Mutating a minibinder against a DZANK-type domain-containing protein

The target is a DZANK-type domain-containing protein from Exiguobacterium, and the sequence used here may be a single domain of it.

Target sequence: MMDWKMIKSRFQEMTPKELHENAEQARREKGRLLYEIGERHYMKLRSEGRRDEIKDILAQEVLVFGALSRIEEMEVEAAQKQCKSCRTALEPGAKFCGKCGTAVPRETDQMKVECSTCHTPQRNDQQYCTCCGSEMGQHV

The site has a helical part and a loop part. The target's helices present charged residues such as R32, E36, E39, R40, R46 and E61, interspersed with Y35, M43, S47, V64 and L68. Its loops contribute Q126 through C131, along with G133 and E135.

The binder has 67 residues and two helices, and it starts as: QKKKLTLKEARSKIRAEGQFLVQQAKDKIAFAKEQGLLNEDIKKQIIEDAKEMFREFAAEVEERVPQ

The two are predicted to dock like this:
């Protein structure tokens, strides 16, 4: 921690513009540090299963999960409409491009199950939810 | 206090959190790139922070396994 005399000396010869820039830089670093403290505390509560204490953050994690899941769906849908190799329009339900023979990406066959806590769709082999960290079910 | 876990449950919990942390790191990198703030140092910092959080999480979960 800096001594106050050193701090005053550092700023003594600065212009008002430079002083405002230094204050703003310190506020940005303060914000970064506060975020780190919050993120570490959130991860600790998450590891301990204290879901009620972080429920508002978990709600945002669900939104992130849902948005990214929709983006993946759109990417698969686009890849099913136009061949990525030759850019030929593809027939609905095509498994291969009719012009160049490139395989058309398909949706996964794996069944999804709903997390009982945050309701995100999860692979049926997940024992813990990859969104909220809650236990999905017991191992067989 | 904290619920005890079997070794198998602990490993499964740590694996799921690892998947979450990988996705979170990807999101942070993509957001920094979108804002024009990404460079190699920031990318490395994001990855190292994720690795440290994973290690801390794994240690916390492992304490819940009976010796």
């Amino acid at each position: 921690m800096m001594d106050w005399k050193m701090i005053k000396s550092r700023f003594q010869e600065m212009t008002p513009k430079e002083l405002h820039e230094n204050a703003e830089q310190a506020r940005r670093e303060k914000g970064r540090l506060l975020y780190e403290i919050g993120e570490r505390h959130y991860m600790k509560l998450r590891s301990e299963g204290r879901r009620d204490e972080i429920k508002d953050i978990l709600a945002q994690e669900v939104l992130v999960f849902g948005a990214l899941s929709r983006i993946e769906e759109m990417e698969v849908e686009a890849a099913q409409k136009q061949c990525k190799s030759c850019r030929t329009a593809l027939e609905p339900g095509a498994k291969f491009c009719g012009k160049c023979g490139t395989a058309v990406p398909r949706e996964t066959d794996q069944m999804k199950v709903e997390c009982s806590t945050c309701h995100t769709p999860q692979r049926n082999d997940q024992q813990y939810c990859t969104c909220c960290g809650s236990e999905m079910g017991q191992h067989v | 206090q904290k619920k005890k876990l079997t070794l198998k449950e602990a490993r499964s919990k740590i694996r799921a959190e690892g998947q979450f942390l990988v996705q979170q790191a990807k999101d942070k990198i993509a957001f920094a790139k979108e804002q024009g703030l990404l460079n190699e140092d920031i990318k490395k910092q994001i990855i190292e922070d994720a690795k440290e959080m994973f290690r801390e999480f794994a240690a916390e979960v492992e304490e819940r396994v009976p010796q």

All structures and binding outcomes here are computed, and none is measured. Each variant is made from and compared with the working design, meaning the best one so far. The starting design cannot be placed reliably on the target, so its contacts are unknown.

The first variant changes K to R at position 28, in the binder's first helix, and L to T at position 37, in the connecting loop. The pair is expected to weaken binding. One mutation keeps a positive charge in a new shape and the other shrinks a hydrophobic side chain, but their effects cannot be separated.

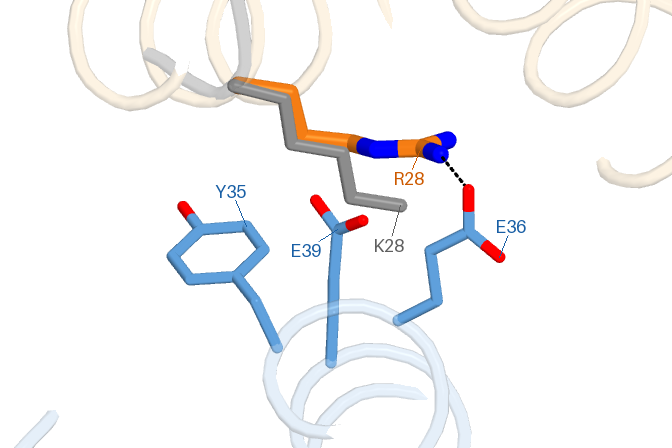
K to R at position 28 near target Y35, E36 and E39, with the old binder laid onto the new pose, the old side chain gray, the new one orange and target residues blue. Dashes in these pictures mark polar contacts in a single prediction; a bond that most other predictions lack is treated as absent in the text.

Next come F to Q at position 20, in the first helix, and M to E at position 53, in the second. The binder is now predicted to bind the target less readily. Both mutations trade a hydrophobic side chain for a polar one, which may remove useful packing surface, although there is no dependable pose to confirm it.

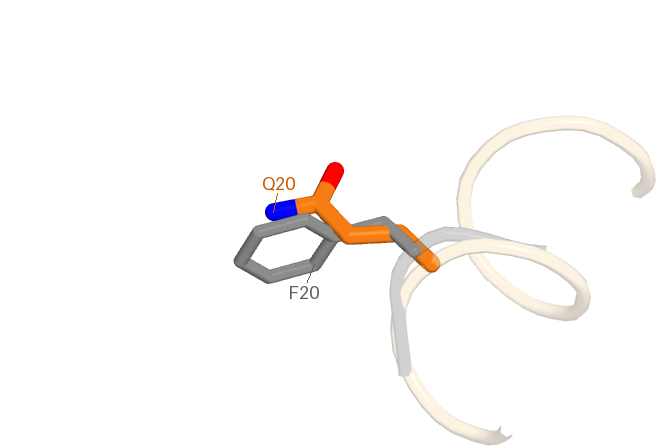
F to Q at position 20, with the old binder laid onto the new pose and no target residue close enough to draw.

Changing L to F at position 5, in the binder's opening loop, and F to N at position 20 may render it less potent than the working design, according to the prediction. This variant also makes position 20 polar, hinting that the ring matters, but again a second mutation clouds the reading.

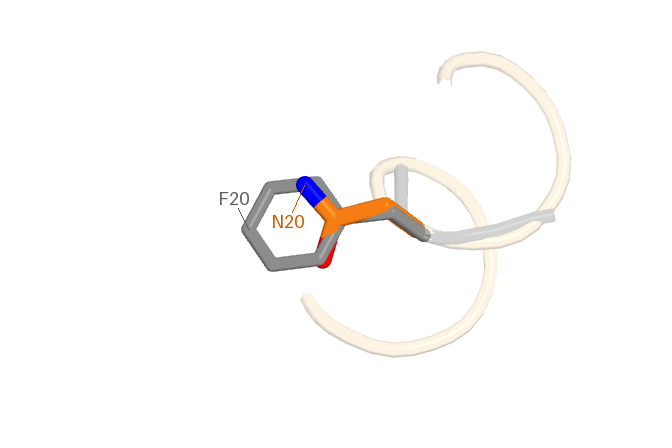
F to N at position 20, with the old binder laid onto the new pose and no target residue within drawing range.

F to Y at position 31, in the first helix, is expected to leave binding about as it is. The mutation keeps the ring and adds a hydroxyl, a modest change that seems tolerated. It is not carried forward.

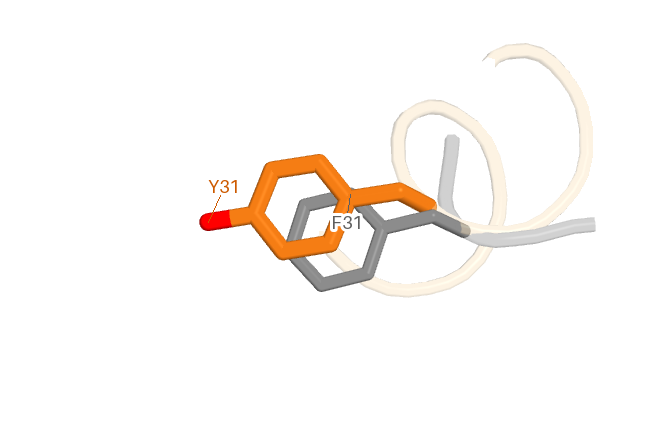
F to Y at position 31, with no target residue near enough to show.

With F to R at position 57, in the second helix, the binder is predicted to bind much as before. The placement remains uncertain, so no contact explains why a charge can stand in for a ring here. The working design keeps F57.

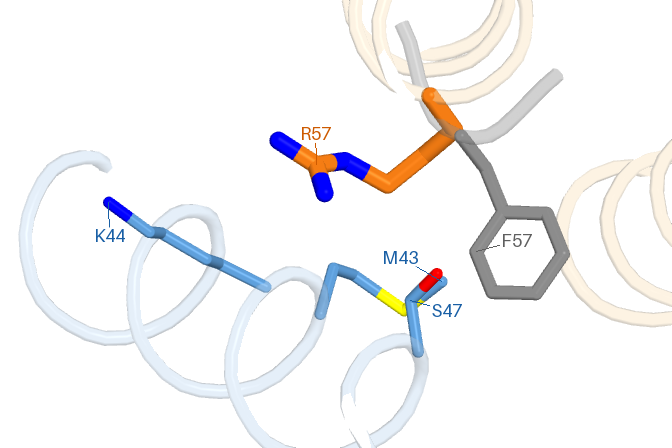
F to R at position 57, beside target M43, K44 and S47.

Q to S at position 19, in the first helix, may lower the binder's modelled potency. Serine is polar like glutamine but much shorter, so lost reach is one possible cause.

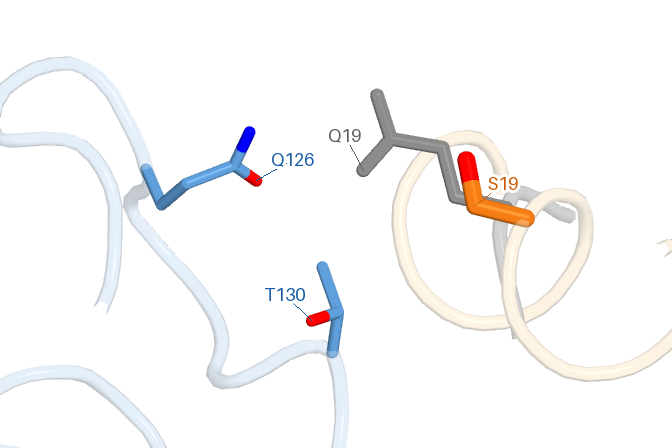
Q to S at position 19, beside target Q126 and T130.

K to R at position 28 now appears alone, and it is expected to weaken binding. Since the charge is unchanged, the cost probably comes from the size or geometry of arginine's broad, flat tip.

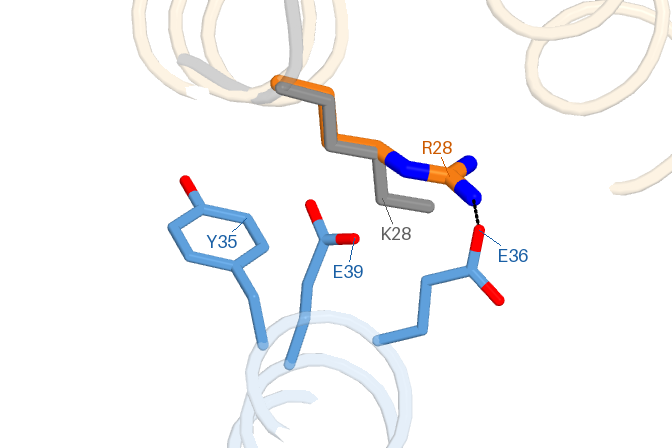
K to R at position 28 near target Y35, E36 and E39, with the old binder laid onto the new pose.

The next variant pairs Q to L at position 24, in the first helix, with M to Y at position 53. The binder is predicted to engage the target less readily. It loses a polar amide and gains an aromatic ring, but without a trustworthy pose or separate tests, neither mutation can be blamed.

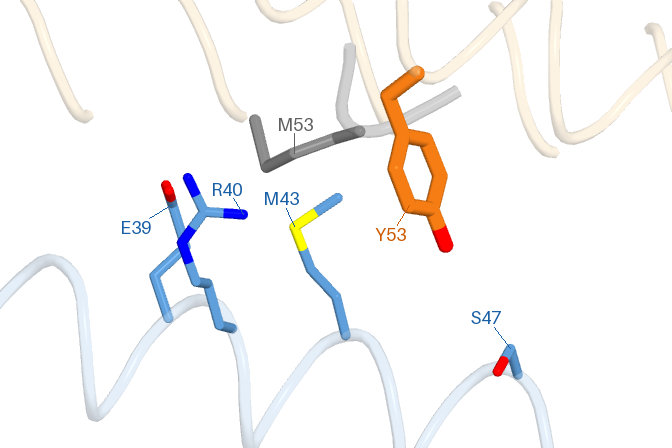
M to Y at position 53, beside target E39, R40, M43 and S47.

E to I at position 9 and Q to H at position 19, both in the first helix, may leave the binder less potent by the computed comparison. No contacts are available to explain this, and the starting sequence remains the working design.

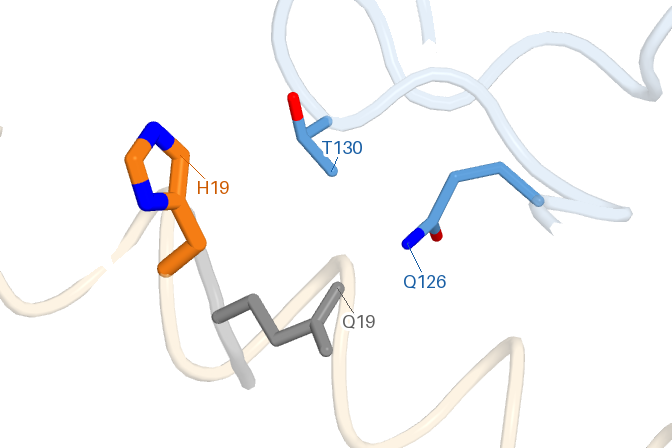
Q to H at position 19, beside target Q126 and T130.

E to Q at position 9 is then combined with M to Y at position 53. The pair is expected to improve binding greatly, and both mutations enter the working design. The binder now has a credible pose, in which its Y53 rests against target M43 and S47 while its Q9 only grazes target Y128 and E135. The ring plausibly supplies a broad packing surface, and removing a negative charge near target E135 may also help. Tyrosine cannot take sole credit, particularly as it fared worse when paired with leucine at position 24.

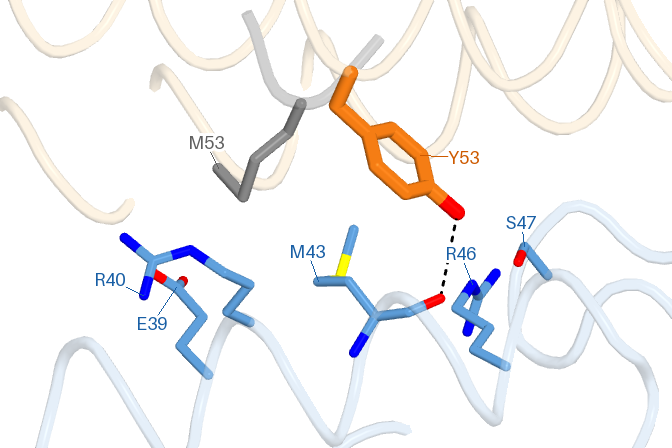
M to Y at position 53, among target E39, R40, M43, R46 and S47.

The following variant changes F to H at position 57, where the phenylalanine lies against target S47. The binder is predicted to bind far less readily. Its H57 holds no steady contact and the pose shifts: binder S12 trades its hydrogen bond to target Q127 for backbone bonds to Q127 and Y128, and binder F20 meets target Y42. The smaller, more polar ring probably fails to support the earlier arrangement. Arginine was tolerated here, but in a design that may have had no settled arrangement to lose.

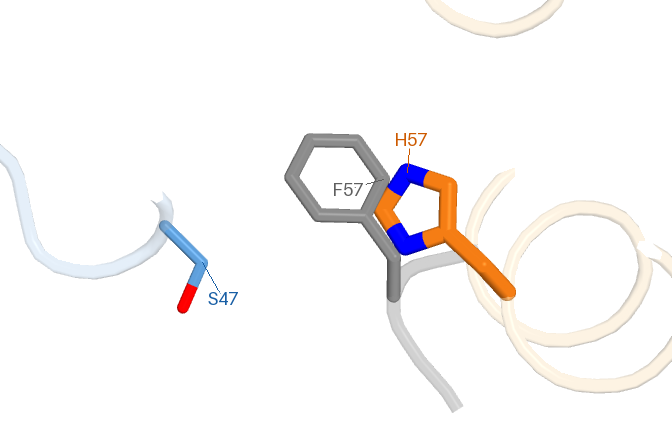
F to H at position 57, beside target S47.

D to Q at position 49 replaces a second-helix residue with no lasting target contact. It may render the binder more potent, the prediction suggests, and it is carried forward. Binder Q49 brushes target E36 and E39. Elsewhere, binder K13 gains a hydrogen bond to the backbone of target G133, and binder E17 and L21 settle against target R46 and M43, respectively. A likely reason is that a neutral amide approaches the target's glutamates more easily than a negative aspartate does.

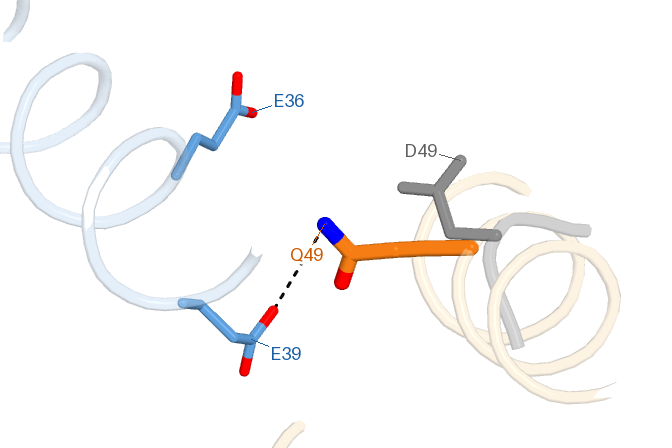
D to Q at position 49, beside target E36 and E39.

Next are Q to E at position 19 and Y to M at position 53. In the working design, Q19 hydrogen bonds to target Q126 and touches T130, while Y53 hydrogen bonds to target E39 and lies across E39, R40 and M43. The pair is expected to weaken binding greatly. Binder E19 keeps the glutamine's contacts and adds a salt bridge to target R123, whereas binder M53 reaches only target E39. Loss of the tyrosine is thus the likelier cause, though it is not tested alone.

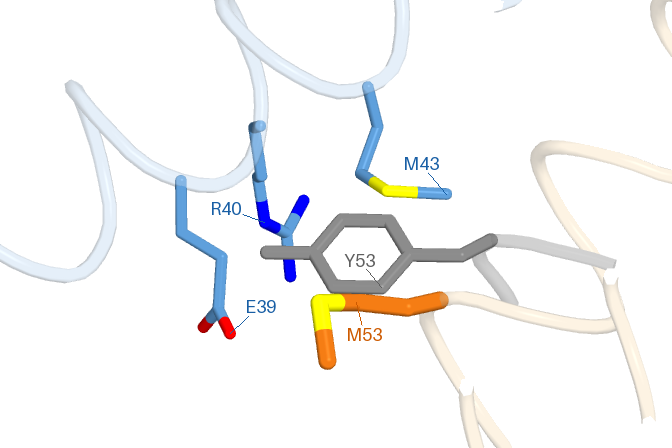
Y to M at position 53, beside target E39, R40 and M43.

E to L at position 62 alters a second-helix residue that makes no stable contact with the target. The binder is predicted to bind less readily. Leucine finds no partner either, yet the contacts recently gained by binder K13, E17 and L21 disappear. The effect seems indirect, and nothing local explains it.

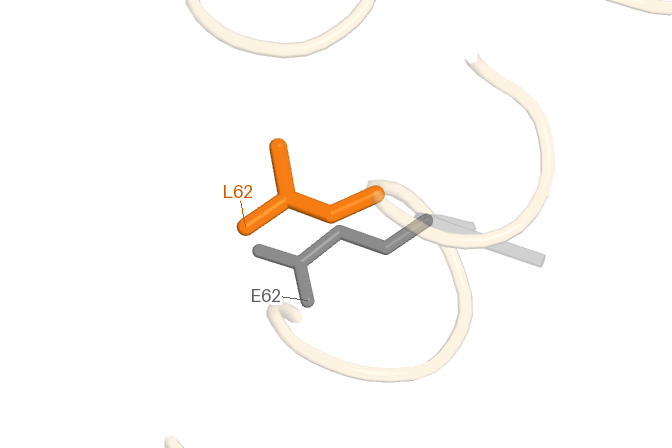
E to L at position 62, with no target residue close enough to draw.

K to R at position 28 returns, this time with the lysine forming a salt bridge to target E39. In the prediction, it may render the binder far less potent than the working design. Arginine still touches target E39, but the salt bridge is gone, binder D27 sits near the like-charged target E61, and binder K13, E17 and L21 again lose contacts. As before, the position appears to need lysine's geometry as well as its charge.

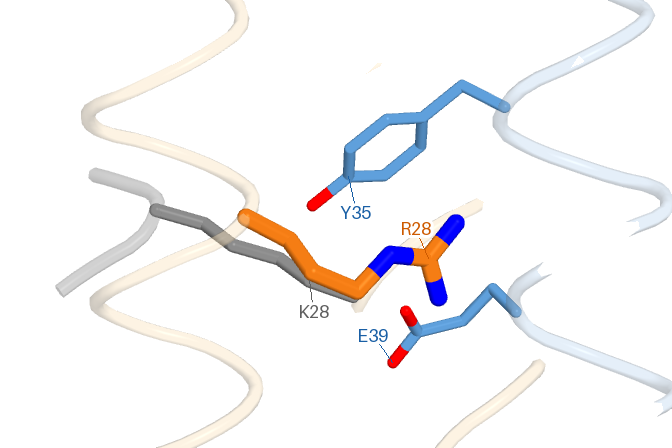
K to R at position 28, beside target Y35 and E39.

Another variant combines L to D at position 5 with K to S at position 28. The leucine only skims target Y128, while the lysine pairs with target E39. These mutations are expected to weaken binding greatly, and the binder can no longer be placed reliably. Short, neutral serine cannot replace the salt bridge, although the new aspartate may contribute to the loss.

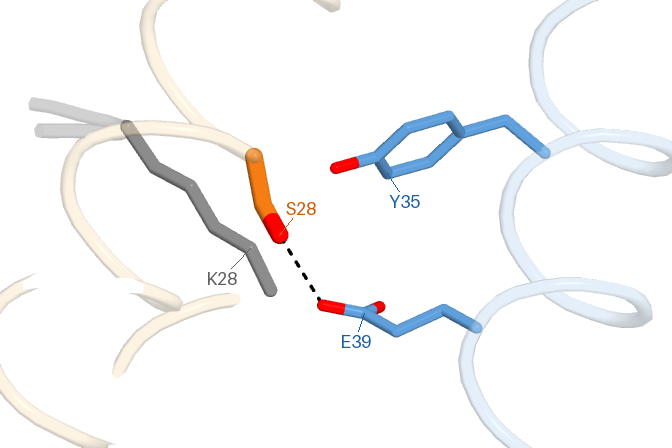
K to S at position 28, beside target Y35 and E39.

S to R at position 12 and D to M at position 27 both fall in the first helix. The serine hydrogen bonds to target Q127 and nestles against Q127 and Y128, and the aspartate lightly touches target V64 and L68. The binder is predicted to bind less readily. Its R12 keeps the serine's contacts and its M27 packs more fully against V64 and L68, but binder A16 loses contact with target T130. Perhaps the bulky arginine holds the helix off the target loop, though either mutation could be responsible.

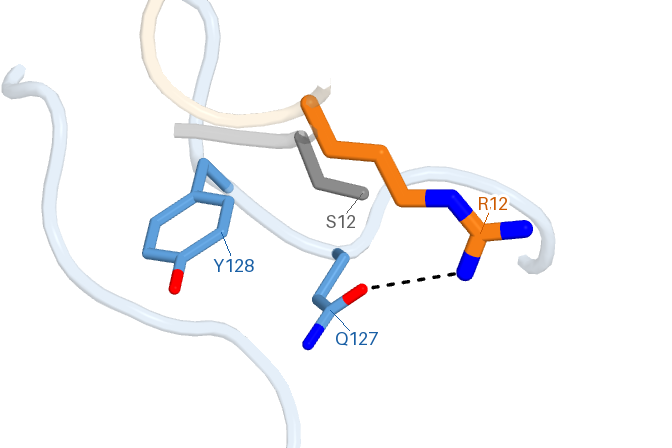
S to R at position 12, beside target Q127 and Y128.

E to Q at position 17 and K to N at position 28 replace first-helix residues that form salt bridges with target R46 and E39, respectively. Together they may lower the modelled potency sharply, and no dependable pose remains. Neutral amides can hydrogen bond but cannot form ion pairs, which probably explains the loss, although each mutation's share is unknown.

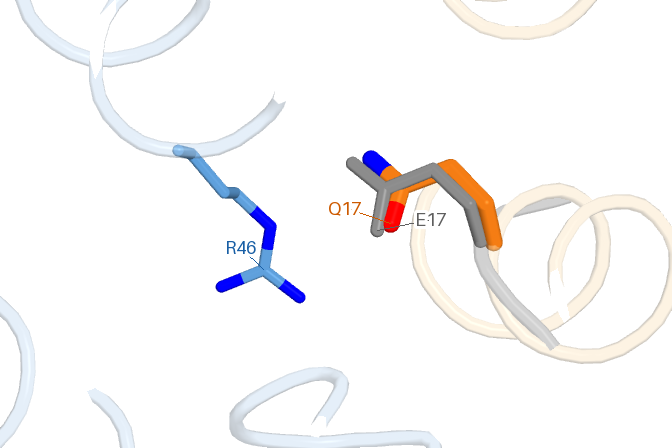
E to Q at position 17 near target R46, with the variant laid onto the earlier design's pose.

Q to H at position 24 comes with A to Y at position 32, both in the first helix. The glutamine makes only glancing contact with target E39, M43 and E61, and the alanine has no steady partner. The pair is expected to improve binding, and both mutations are kept. Binder H24 hydrogen bonds to target E39 and lies against E39 and M43. Binder Y32 rests on target R32 and Y35 and hydrogen bonds to E36, while binder K28 adds packing with target Y35 and a salt bridge to E36.

Both new rings combine packing surface with a hydrogen bond donor, which plausibly suits this acidic patch, though neither is tested alone. The gain comes despite binder D27 nearing target E61, binder E17 losing its packing against target R46, and binder K13 and Q19 losing hydrogen bonds to the target's loop region.

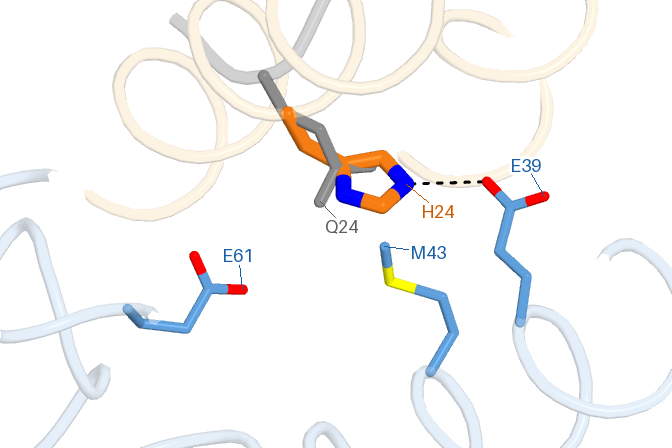
Q to H at position 24, beside target E39, M43 and E61.

This last variant is the best overall and is predicted to bind far better than the start, with a confidently modelled interface. It carries E to Q at position 9, Q to H at position 24, A to Y at position 32, D to Q at position 49 and M to Y at position 53.

Final sequence: QKKKLTLKQARSKIRAEGQFLVQHAKDKIAFYKEQGLLNEDIKKQIIEQAKEYFREFAAEVEERVPQ

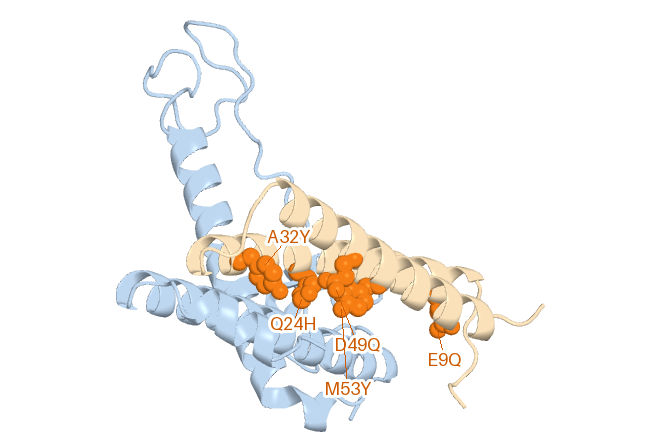
The whole final complex, with the target pale blue, the binder pale orange and the side chains that differ from the start as orange spheres.

The predictions favor a binder that covers the target helix from R32 to S47 with rings and well-placed charges. The firmest evidence supports lysine at binder position 28, pairing with target E36 and E39, phenylalanine at 57 against target S47, and neutral glutamine at 49 beside target E36. Paired mutations support rings that can also hydrogen bond: histidine at binder position 24 and tyrosine at 32 and 53. In the final model, binder F20 and L21 add hydrophobic cover over target M43, and binder E17, E56 and K3 form salt bridges with target R46, R40 and E135, respectively. The small binder residues S12 and A16 lie against target Y128, and binder Q19 reaches target T130.

The predictions disfavor replacing the binder's lysine at 28, even with arginine, as well as histidine at 57, serine at 19 and aspartate at 49. Less certainly, they argue against a polar amide at 20, loss of the acid at 17, loss of the ring at 53 and bulk at 12. They also favor keeping glutamate over leucine at 62, even though that position holds no steady contact with the target.